Mutating a minibinder against ribosomal protein bS6

The target is small ribosomal subunit protein bS6 from the Parcubacteria group.

Target sequence: MKHYELMYIIPLKVGQEDNNDVQEKVHQMLSNETAKITLEESLGKRKLAYPINHVRHGTYMVTEFDIEPDKLSKIQSWLRLSADILRSQLITKKLKTPEQIAREQALQEKLMKKQIKANEDQKAEAAAKAGAEPVPTTMASAELADLDKKLEEILEQEIVK

Starting binder sequence: SREPFRRIARELAAVVGDDLMARFELMELLDFIAYGKPGMDPPEIERNFRRALRDAREARARQ

The two are predicted to dock like this:
């Protein structure tokens, strides 16, 4: 079994004050696939940052659960086809062993030290050099490409797809 | 242009941490970048996401 987090938004239509029916459907779907629900939480009714399908408000829901990974595709399909869910995101959260936590902390410390040293070397090198060509327009394009790659990396690390 | 929203998304992703509200705002922003219509994204939408970024930074600073 693996641990997953589901974030989803229930549309709040005009005149509607309660979306518990949709929450119960999600709960039942997870239970039907033998998921062990470990957390269900509502952040309540909120105004969306932008209108989605002409909906301006929704209820923000989070559900954490454990499930066999080969059952996950049914859940993803159900979420994708559900008209009662405005948006959803399913993220895997691995339970890390004490060894993995220690290894990641040690790696992060090494990377931080390496980055600090590289920054010091770059600062000293920049002070000594004048040969780098200015590329403001090209730097802006390069920054956008780097941003897109970083966003994709962040999404892939935490999103089940 | 989608460039301002992509920049906001990068900054928001860098500070979001475990703050659930910030994570929902990031999800909405990425959805807007992918599927929002450029001609229907007035400055109000950009202000909404910049407010979300400011709120996420304040939440991070309280940790």
């Amino acid at each position: 079994m693996k641990h997953y987090e589901l974030m989803y938004i229930i549309p709040l239509k005009v005149g509607q004050e309660d979306n518990n029916d949709v929450q119960e459907k999600v709960h039942q779907m997870l239970s039907n696939e033998t998921a062990k629900i470990t957390l269900e939480e509502s952040l309540g009714k909120r105004k969306l940052a932008y209108p989605i399908n002409h909906v301006r408000h929704g209820t923000y829901m989070v559900t954490e659960f454990d499930i066999e990974p080969d059952k996950l595709s049914k859940i993803q399909s159900w979420l994708r086809l559900s008209a009662d869910i405005l948006r959803s995101q399913l993220i895997t959260k691995k339970l890390k062993t004490p060894e993995q936590i220690a290894r990641e902390q040690a790696l992060q410390e090494k990377l931080m030290k390496k980055q600090i040293k590289a920054n010091e070397d770059q600062k000293a090198e920049a002070a000594a050099k004048a040969g780098a060509e200015p590329v403001p327009t090209t730097m802006a394009s390069a920054e956008l490409a780097d941003l897109d790659k970083k966003l994709e990396e962040i999404l892939e690390q935490e999103i089940v797809k | 242009s989608r460039e301002p929203f992509r920049r906001i998304a990068r900054e928001l992703a860098a500070v979001v941490g475990d703050d659930l509200m910030a994570r929902f705002e990031l999800m909405e922003l990425l959805d807007f970048i992918a599927y929002g219509k450029p001609g229907m994204d007035p400055p109000e939408i950009e202000r909404n996401f910049r407010r979300a970024l400011r709120d996420a930074r304040e939440a991070r600073a309280r940790q």

All structures and changes in binding reported here are predictions, not measurements.

1. E3L/R6Q replaces two charged residues in the binder's first helix, neither in steady contact with the target. Carrying these mutations, the modelled complex appears far less stable than the baseline, which is the starting design. No reliable pose emerges, and the contacts do not explain why.

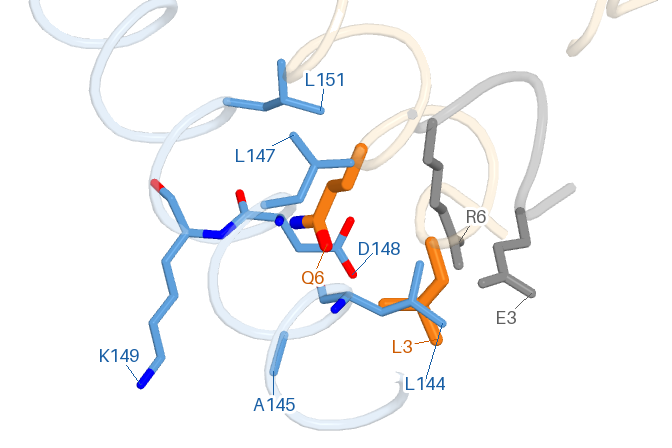
E3L/R6Q with target L147, D148 and L151; in close-ups, old side chains are gray, new ones orange and target residues blue. Each close-up shows one of several predicted models, with close polar atoms joined by dashes; some don't hold up in repeat predictions, and the text doesn't count them.

2. L20Y/L30M alters binder helix 2, where L20 rests against target L43 and V62, and L30 against target L155. The result is a predicted affinity gain, and this variant becomes the baseline. In a shifted pose, Y20 hydrogen-bonds to target E5 and E64 and lies against M7 and V62, while M30 has no steady partner. Tyrosine plausibly suits a hydrophobic patch with an acidic rim, though its effect is not isolated.

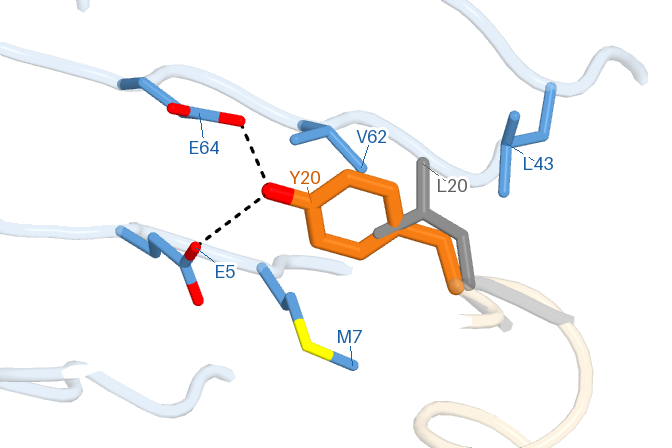
L20Y with target E5, M7, L43, V62 and E64.

3. I45V/N48L/L53A changes binder helix 3: I45 touches target Y50, N48 hydrogen-bonds to the backbone of target A49, and L53 has no lasting contact. The variant is predicted to be affinity-reducing. The binder shifts, V45 loses target Y50, and L48 only grazes A49. Shortening one side chain and removing another's hydrogen bond probably loosens the hold on this target loop.

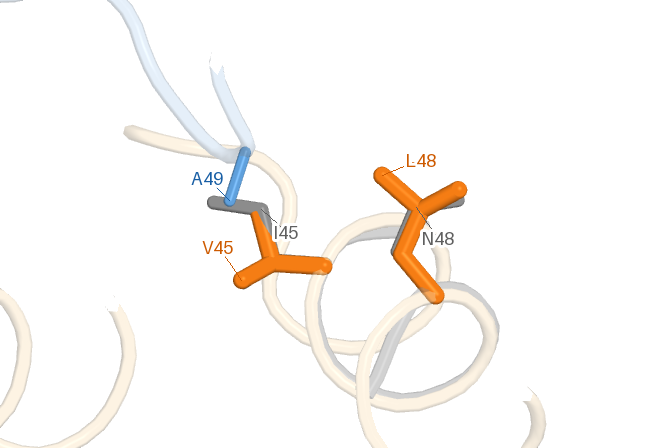
I45V/N48L with target A49.

4. Y20R/R60F replaces the binder tyrosine bonded to target E5 and E64, plus a helix 3 arginine without steady target contact. The modelled complex appears far less stable than the baseline. It has no dependable pose, so losing the tyrosine's contacts cannot be distinguished from an indirect effect of R60F.

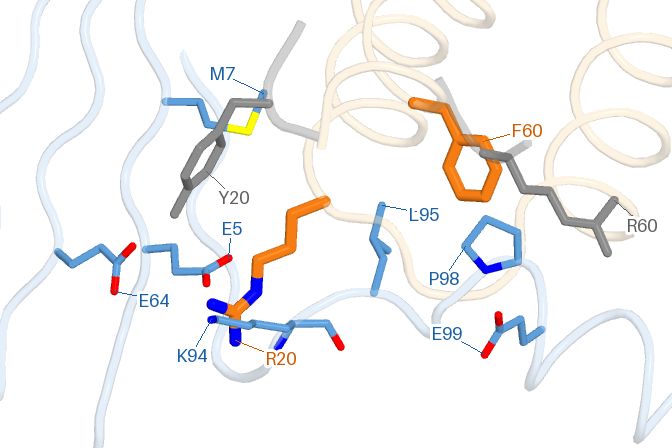
Y20R/R60F with target E5, M7, E64, K94 and L95.

5. G17E/M21Y changes a binder loop glycine with no regular partner and a helix 2 methionine lying against target R46 and Y60. The variant gives a large predicted affinity loss. Y21 keeps those partners and E17 brushes target K96, but the pose moves. Despite new contacts elsewhere, binder Y20 loses its bond to target E5, and binder F24 leaves target L43 and V62. Either a bulky ring or a less flexible loop could be displacing helix 2.

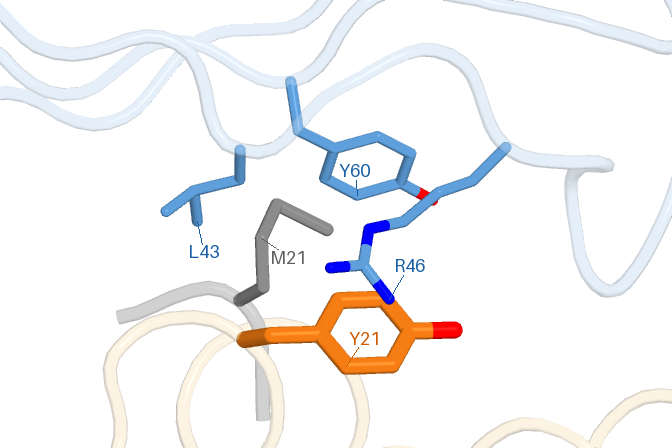
M21Y with target L43, R46 and Y60.

6. E25Q/F49D/R60Y affects binder E25, which grazes target A49, binder F49, which rests on it, and the noncontacting R60. The change is predicted to be strongly affinity-reducing. No trustworthy pose results. Putting a charge in place of a packed ring is a plausible cause, although this is also another loss involving an aromatic residue at binder position 60.

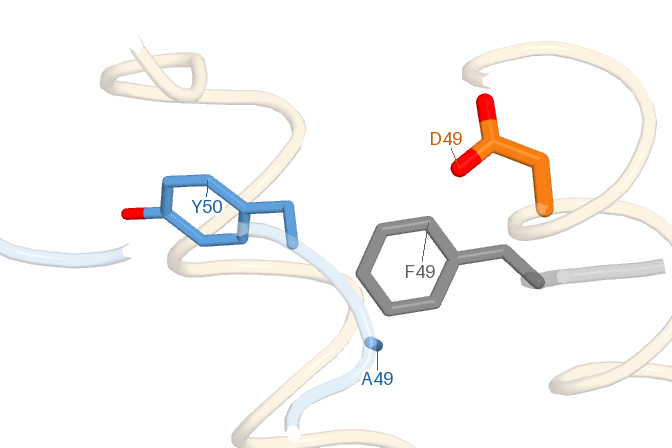
F49D with target A49 and Y50.

7. S1D/P4Y/M21A changes two N-terminal binder residues without steady contacts and trims the methionine that meets target R46 and Y60. The computed complex appears much less stable than the baseline. The pose shifts, bringing binder Y20 against target L43, while A21 scarcely reaches target L43 and R46. Alanine is probably too short to replace methionine's packing, though the other mutations may contribute.

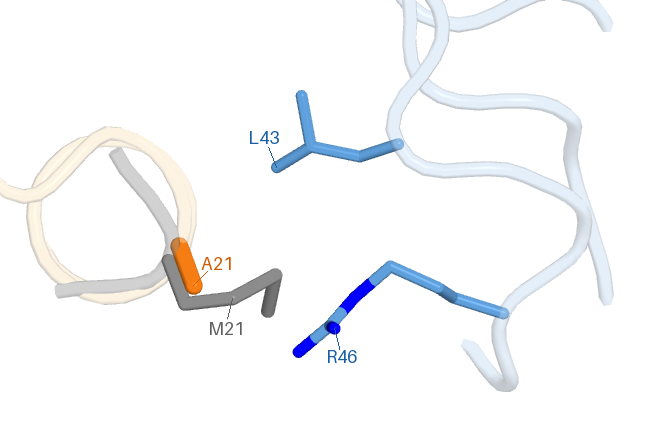
M21A with target L43 and R46.

8. D18M/Y35S changes a binder loop residue and a helix 2 residue, neither consistently touching the target. Predicted affinity falls. In the altered pose, M18 lies against target K93 and S35 skims target Y50. These added contacts do not account for the loss.

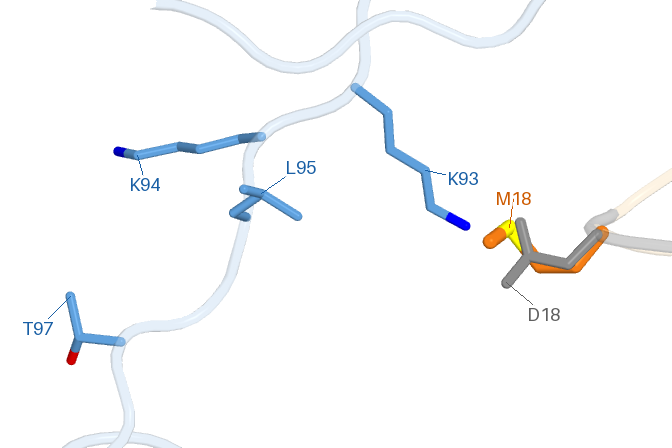
D18M with target K93, K94, L95 and T97.

9. E25R/D55R reverses two binder charges: E25 in helix 2 grazes target A49, and D55 in helix 3 has no steady partner. The variant is predicted to be affinity-enhancing and becomes the baseline. The pose adjusts, and R25 hydrogen-bonds to target Y60 and the backbone of K47. Arginine's reach and hydrogen-bond donors offer the likeliest explanation, though R55, still without contacts, could help indirectly.

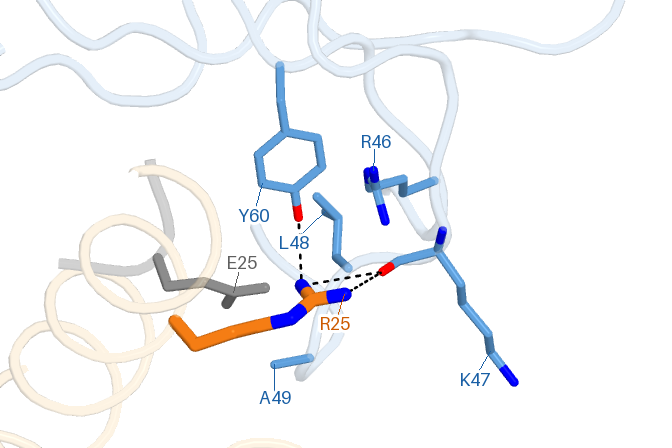
E25R with target R46, K47, L48, A49 and Y60.

10. R6A/F32Y changes binder R6, which brushes target L151, and binder F32, which leans on target Y50. The modelled complex appears about as stable as the baseline, so the mutations are not kept. Y32 preserves the ring contact, and in a shifted pose binder A6, A9 and M40 meet target L155, L151 and P51, respectively. The extra hydroxyl seems tolerated, but the added contacts bring no evident benefit.

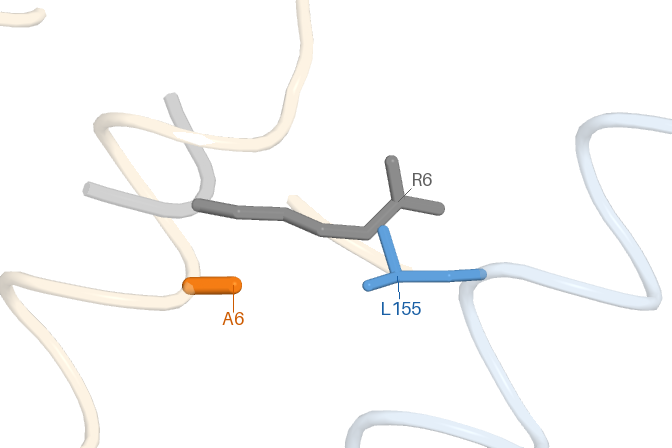
R6A with target L155.

11. F24Y/L26P/F32Y falls entirely in binder helix 2. F24 nestles among target M7, Y8, I9, L43, Y60 and V62; binder L26 has no steady contact, and F32 meets target Y50. The outcome is a large predicted affinity loss, with no reliable pose. Proline may disrupt the helix, or a hydroxyl may fit poorly in F24's largely hydrophobic site. F32Y is less suspect, given variant 10.

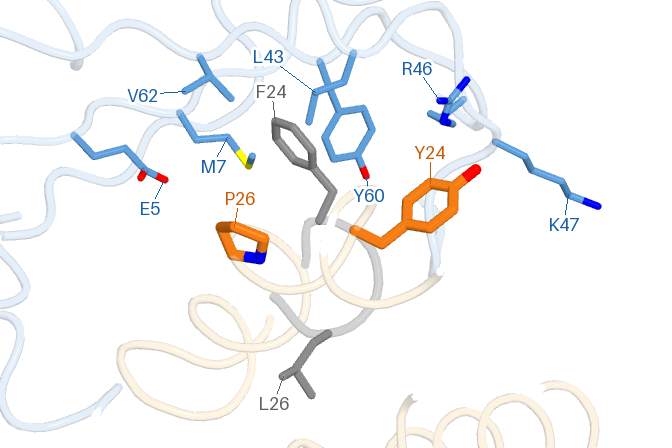
F24Y/L26P with target M7, L43, Y60 and V62.

12. M21L/R25L replaces binder M21, now against target L43, R46 and Y60, and binder R25, bonded to target K47 and Y60. The change is predicted to be affinity-reducing. L21 retains target R46 and Y60, whereas L25 only skims Y60. Leucine cannot supply arginine's hydrogen bonds, and their loss probably outweighs some packing gained elsewhere.

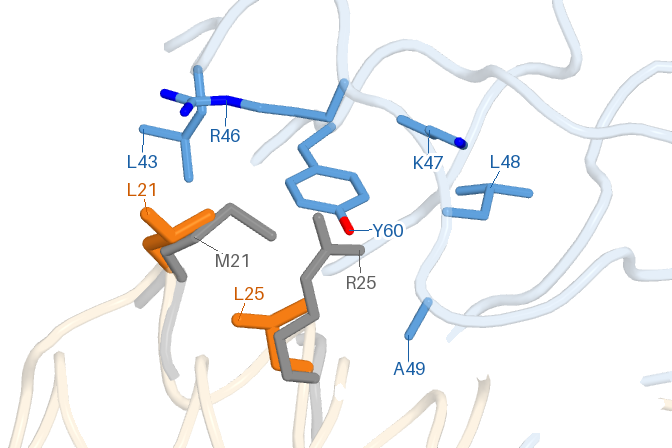
M21L/R25L with target L43, R46, K47 and Y60.

13. Y20E/E28L/I33L changes three residues of binder helix 2. Y20 bonds to target E5 and E64, E28 touches target I9 and bonds to Y60 and the A49 backbone, and I33 has no lasting partner. The computed complex appears far less stable than the baseline. No credible pose is available, but placing E20 beside two target acids and removing E28's hydrogen bonds are both likely liabilities.

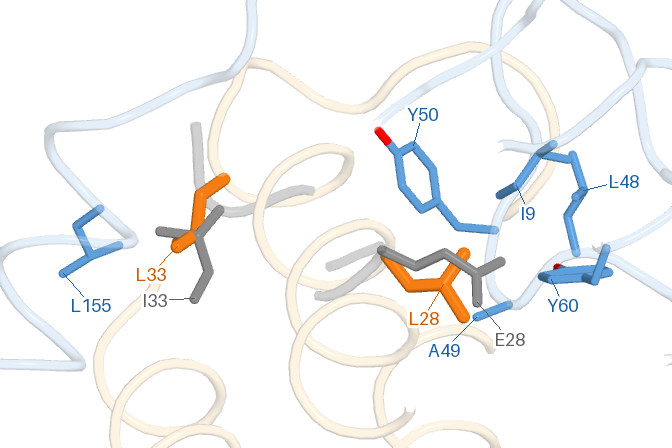
E28L/I33L with target I9, A49, Y50, Y60 and L155.

14. M21E/E28Q puts an acid at the binder methionine touching target L43, R46 and Y60, and neutralizes the glutamate bonded to target A49 and Y60. Predicted affinity drops sharply. E21 forms a salt bridge with target R46 but loses L43 and Y60. Q28 keeps the hydrogen bonds but loses close packing against target I9, A49 and Y60. Polar pairing apparently cannot replace a snug fit, although the loss cannot be assigned to either mutation alone.

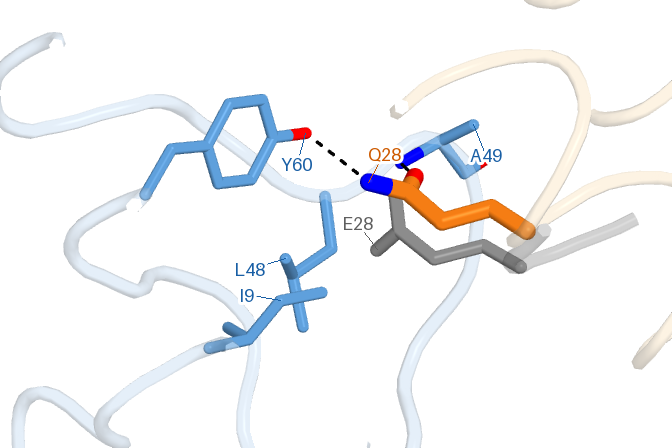
E28Q with target I9, L48, A49 and Y60.

15. Y35N/K37D/P42Y changes residues in and around the loop joining binder helices 2 and 3, none in steady target contact. The variant is predicted to be affinity-enhancing and is carried forward as the baseline. The new residues also lack regular partners, but binder L26 now meets target I154. An effect on loop shape or overall charge is possible; the mutated residues' contacts give no explanation.

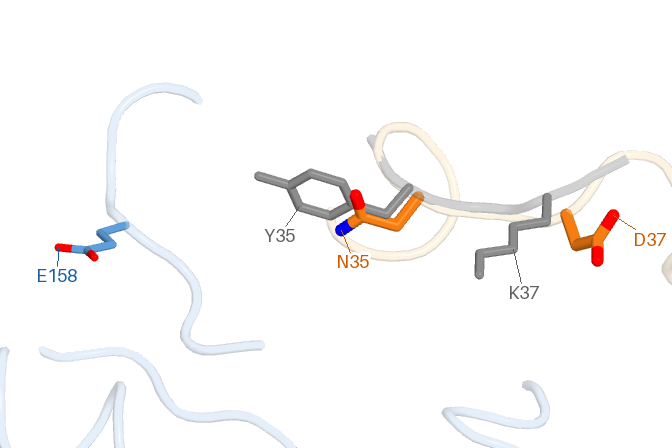
Y35N/K37D with target E158.

16. E28M/E44I replaces the binder glutamate bonded to target A49 and Y60, along with a noncontacting glutamate in helix 3. The modelled complex appears far less stable than the baseline. M28 fits against target I9, L48, A49 and Y50 without hydrogen bonds, and the shifted binder loses contacts with target I154 and L151. Together with variants 13 and 14, this suggests that position 28 needs both hydrogen bonding and packing.

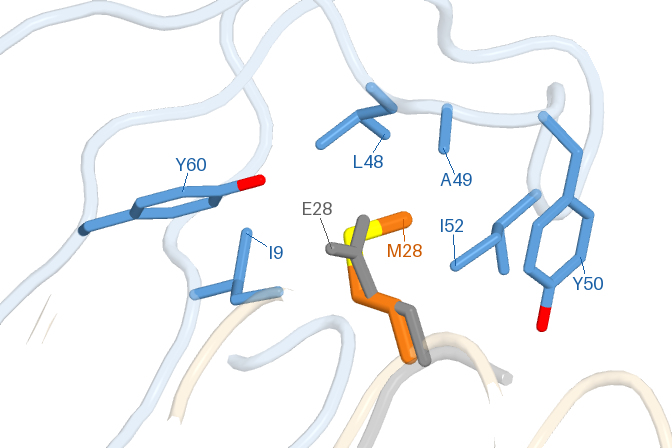
E28M with target I9, L48, A49, Y50 and Y60.

17. Y20R/I45F changes binder Y20, which contacts target E5, M7, V62 and E64, and binder I45, which touches target Y50. The variant gives a predicted affinity loss. R20 forms salt bridges with target E5, E41 and E64 but leaves M7 and sits near the positive K93. F45 meets target Y50 and P51, while binder L26 and E28 lose some packing. Repulsion and the missing ring may outweigh the salt bridges, consistent with variant 4.

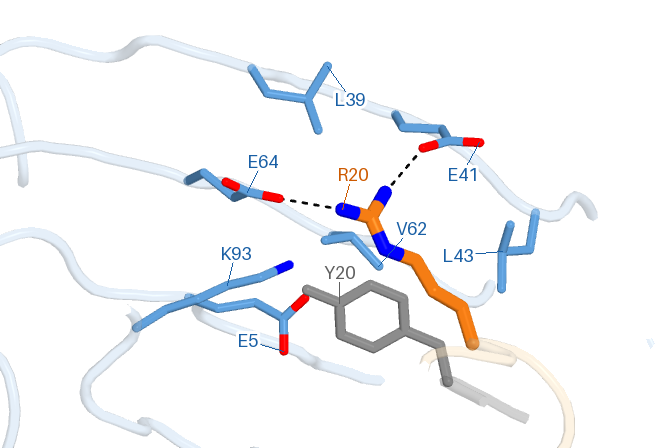
Y20R with target E5, E41, V62, E64 and K93.

18. A13L/A14D/F32N changes two alanines in binder helix 1, with A13 grazing target L147 and A14 resting on it, plus the ring against target Y50. The change is predicted to be affinity-reducing. Neither L13 nor D14 holds a target contact, and binder L26 leaves target I154, although N32 still meets target Y50. A charge beside leucine and the loss of aromatic surface could both contribute.

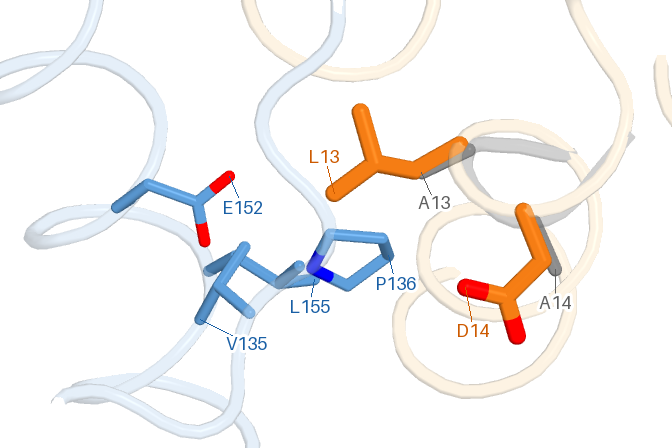
A13L/A14D with target V135, P136, E152 and L155.

19. A14Q/D18E/D31P changes binder A14, against target L147; binder D18, brushing target K93; and binder D31, which hydrogen-bonds to target Y50 and forms a salt bridge with R87. The computed complex appears less stable than the baseline. Q14 and E18 have no steady partners, and P31 merely touches target R87. Losing aspartate's polar contacts is a likely cost, perhaps compounded by helix strain and the lost contact at position 14.

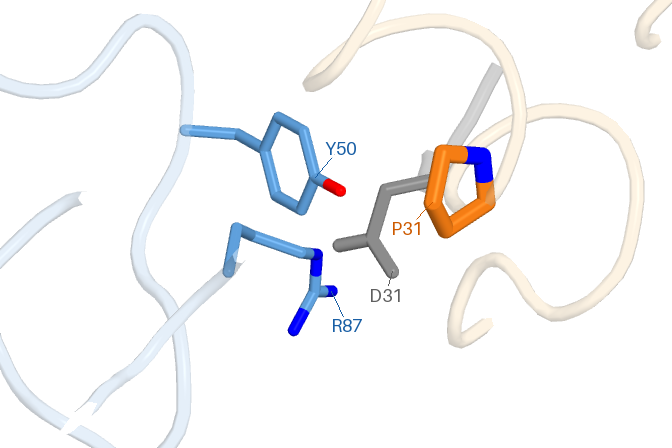
D31P with target Y50 and R87.

The best design is variant 15, which accumulates L20Y/E25R/L30M/Y35N/K37D/P42Y/D55R. It is predicted to bind far better than the starting design, with a confidently modelled interface.

Final binder sequence: SREPFRRIARELAAVVGDDYMARFRLMELMDFIANGDPGMDYPEIERNFRRALRRAREARARQ

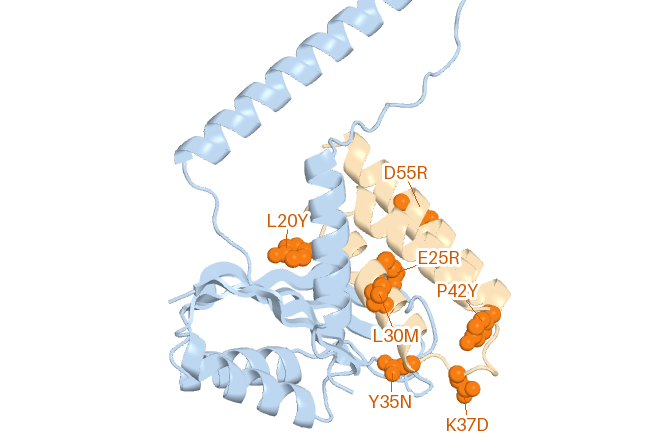
The whole final complex, with the target pale blue, the binder pale orange and side chains that differ from the start as orange spheres.

The predictions favor an interface carried by binder helix 2, with hydrophobic packing against the target's strands. F24 occupies the patch around target M7, I9 and V62, flanked by flexible methionines: M21 on target R46 and Y60, and M27 on target I9 and Q89. Around them, the favored polar residues are tyrosine at 20 for target E5 and E64, arginine at 25 for target K47 and Y60, glutamate at 28 for target A49 and Y60, and aspartate at 31 for target Y50 and R87. Binder R23, which like M27 is never varied, pairs with target E5.

At the edges, the favored design surrounds target A49 and Y50 with nonpolar F32, M40, I45 and F49 and a hydrogen bond from N48. Binder A14, L26 and M30 offer nonpolar surface to the target helix bearing L147, L151, I154 and L155.

The predictions disfavor variants with a charge at binder position 20, replacements for M21 or E28, proline in helix 2, or aspartate at the nonpolar contacts 14 and 49. Extra salt bridges do not guarantee a predicted gain, and positions without target contacts can matter in either direction. Because every variant combines mutations, these preferences for individual residues remain inferences.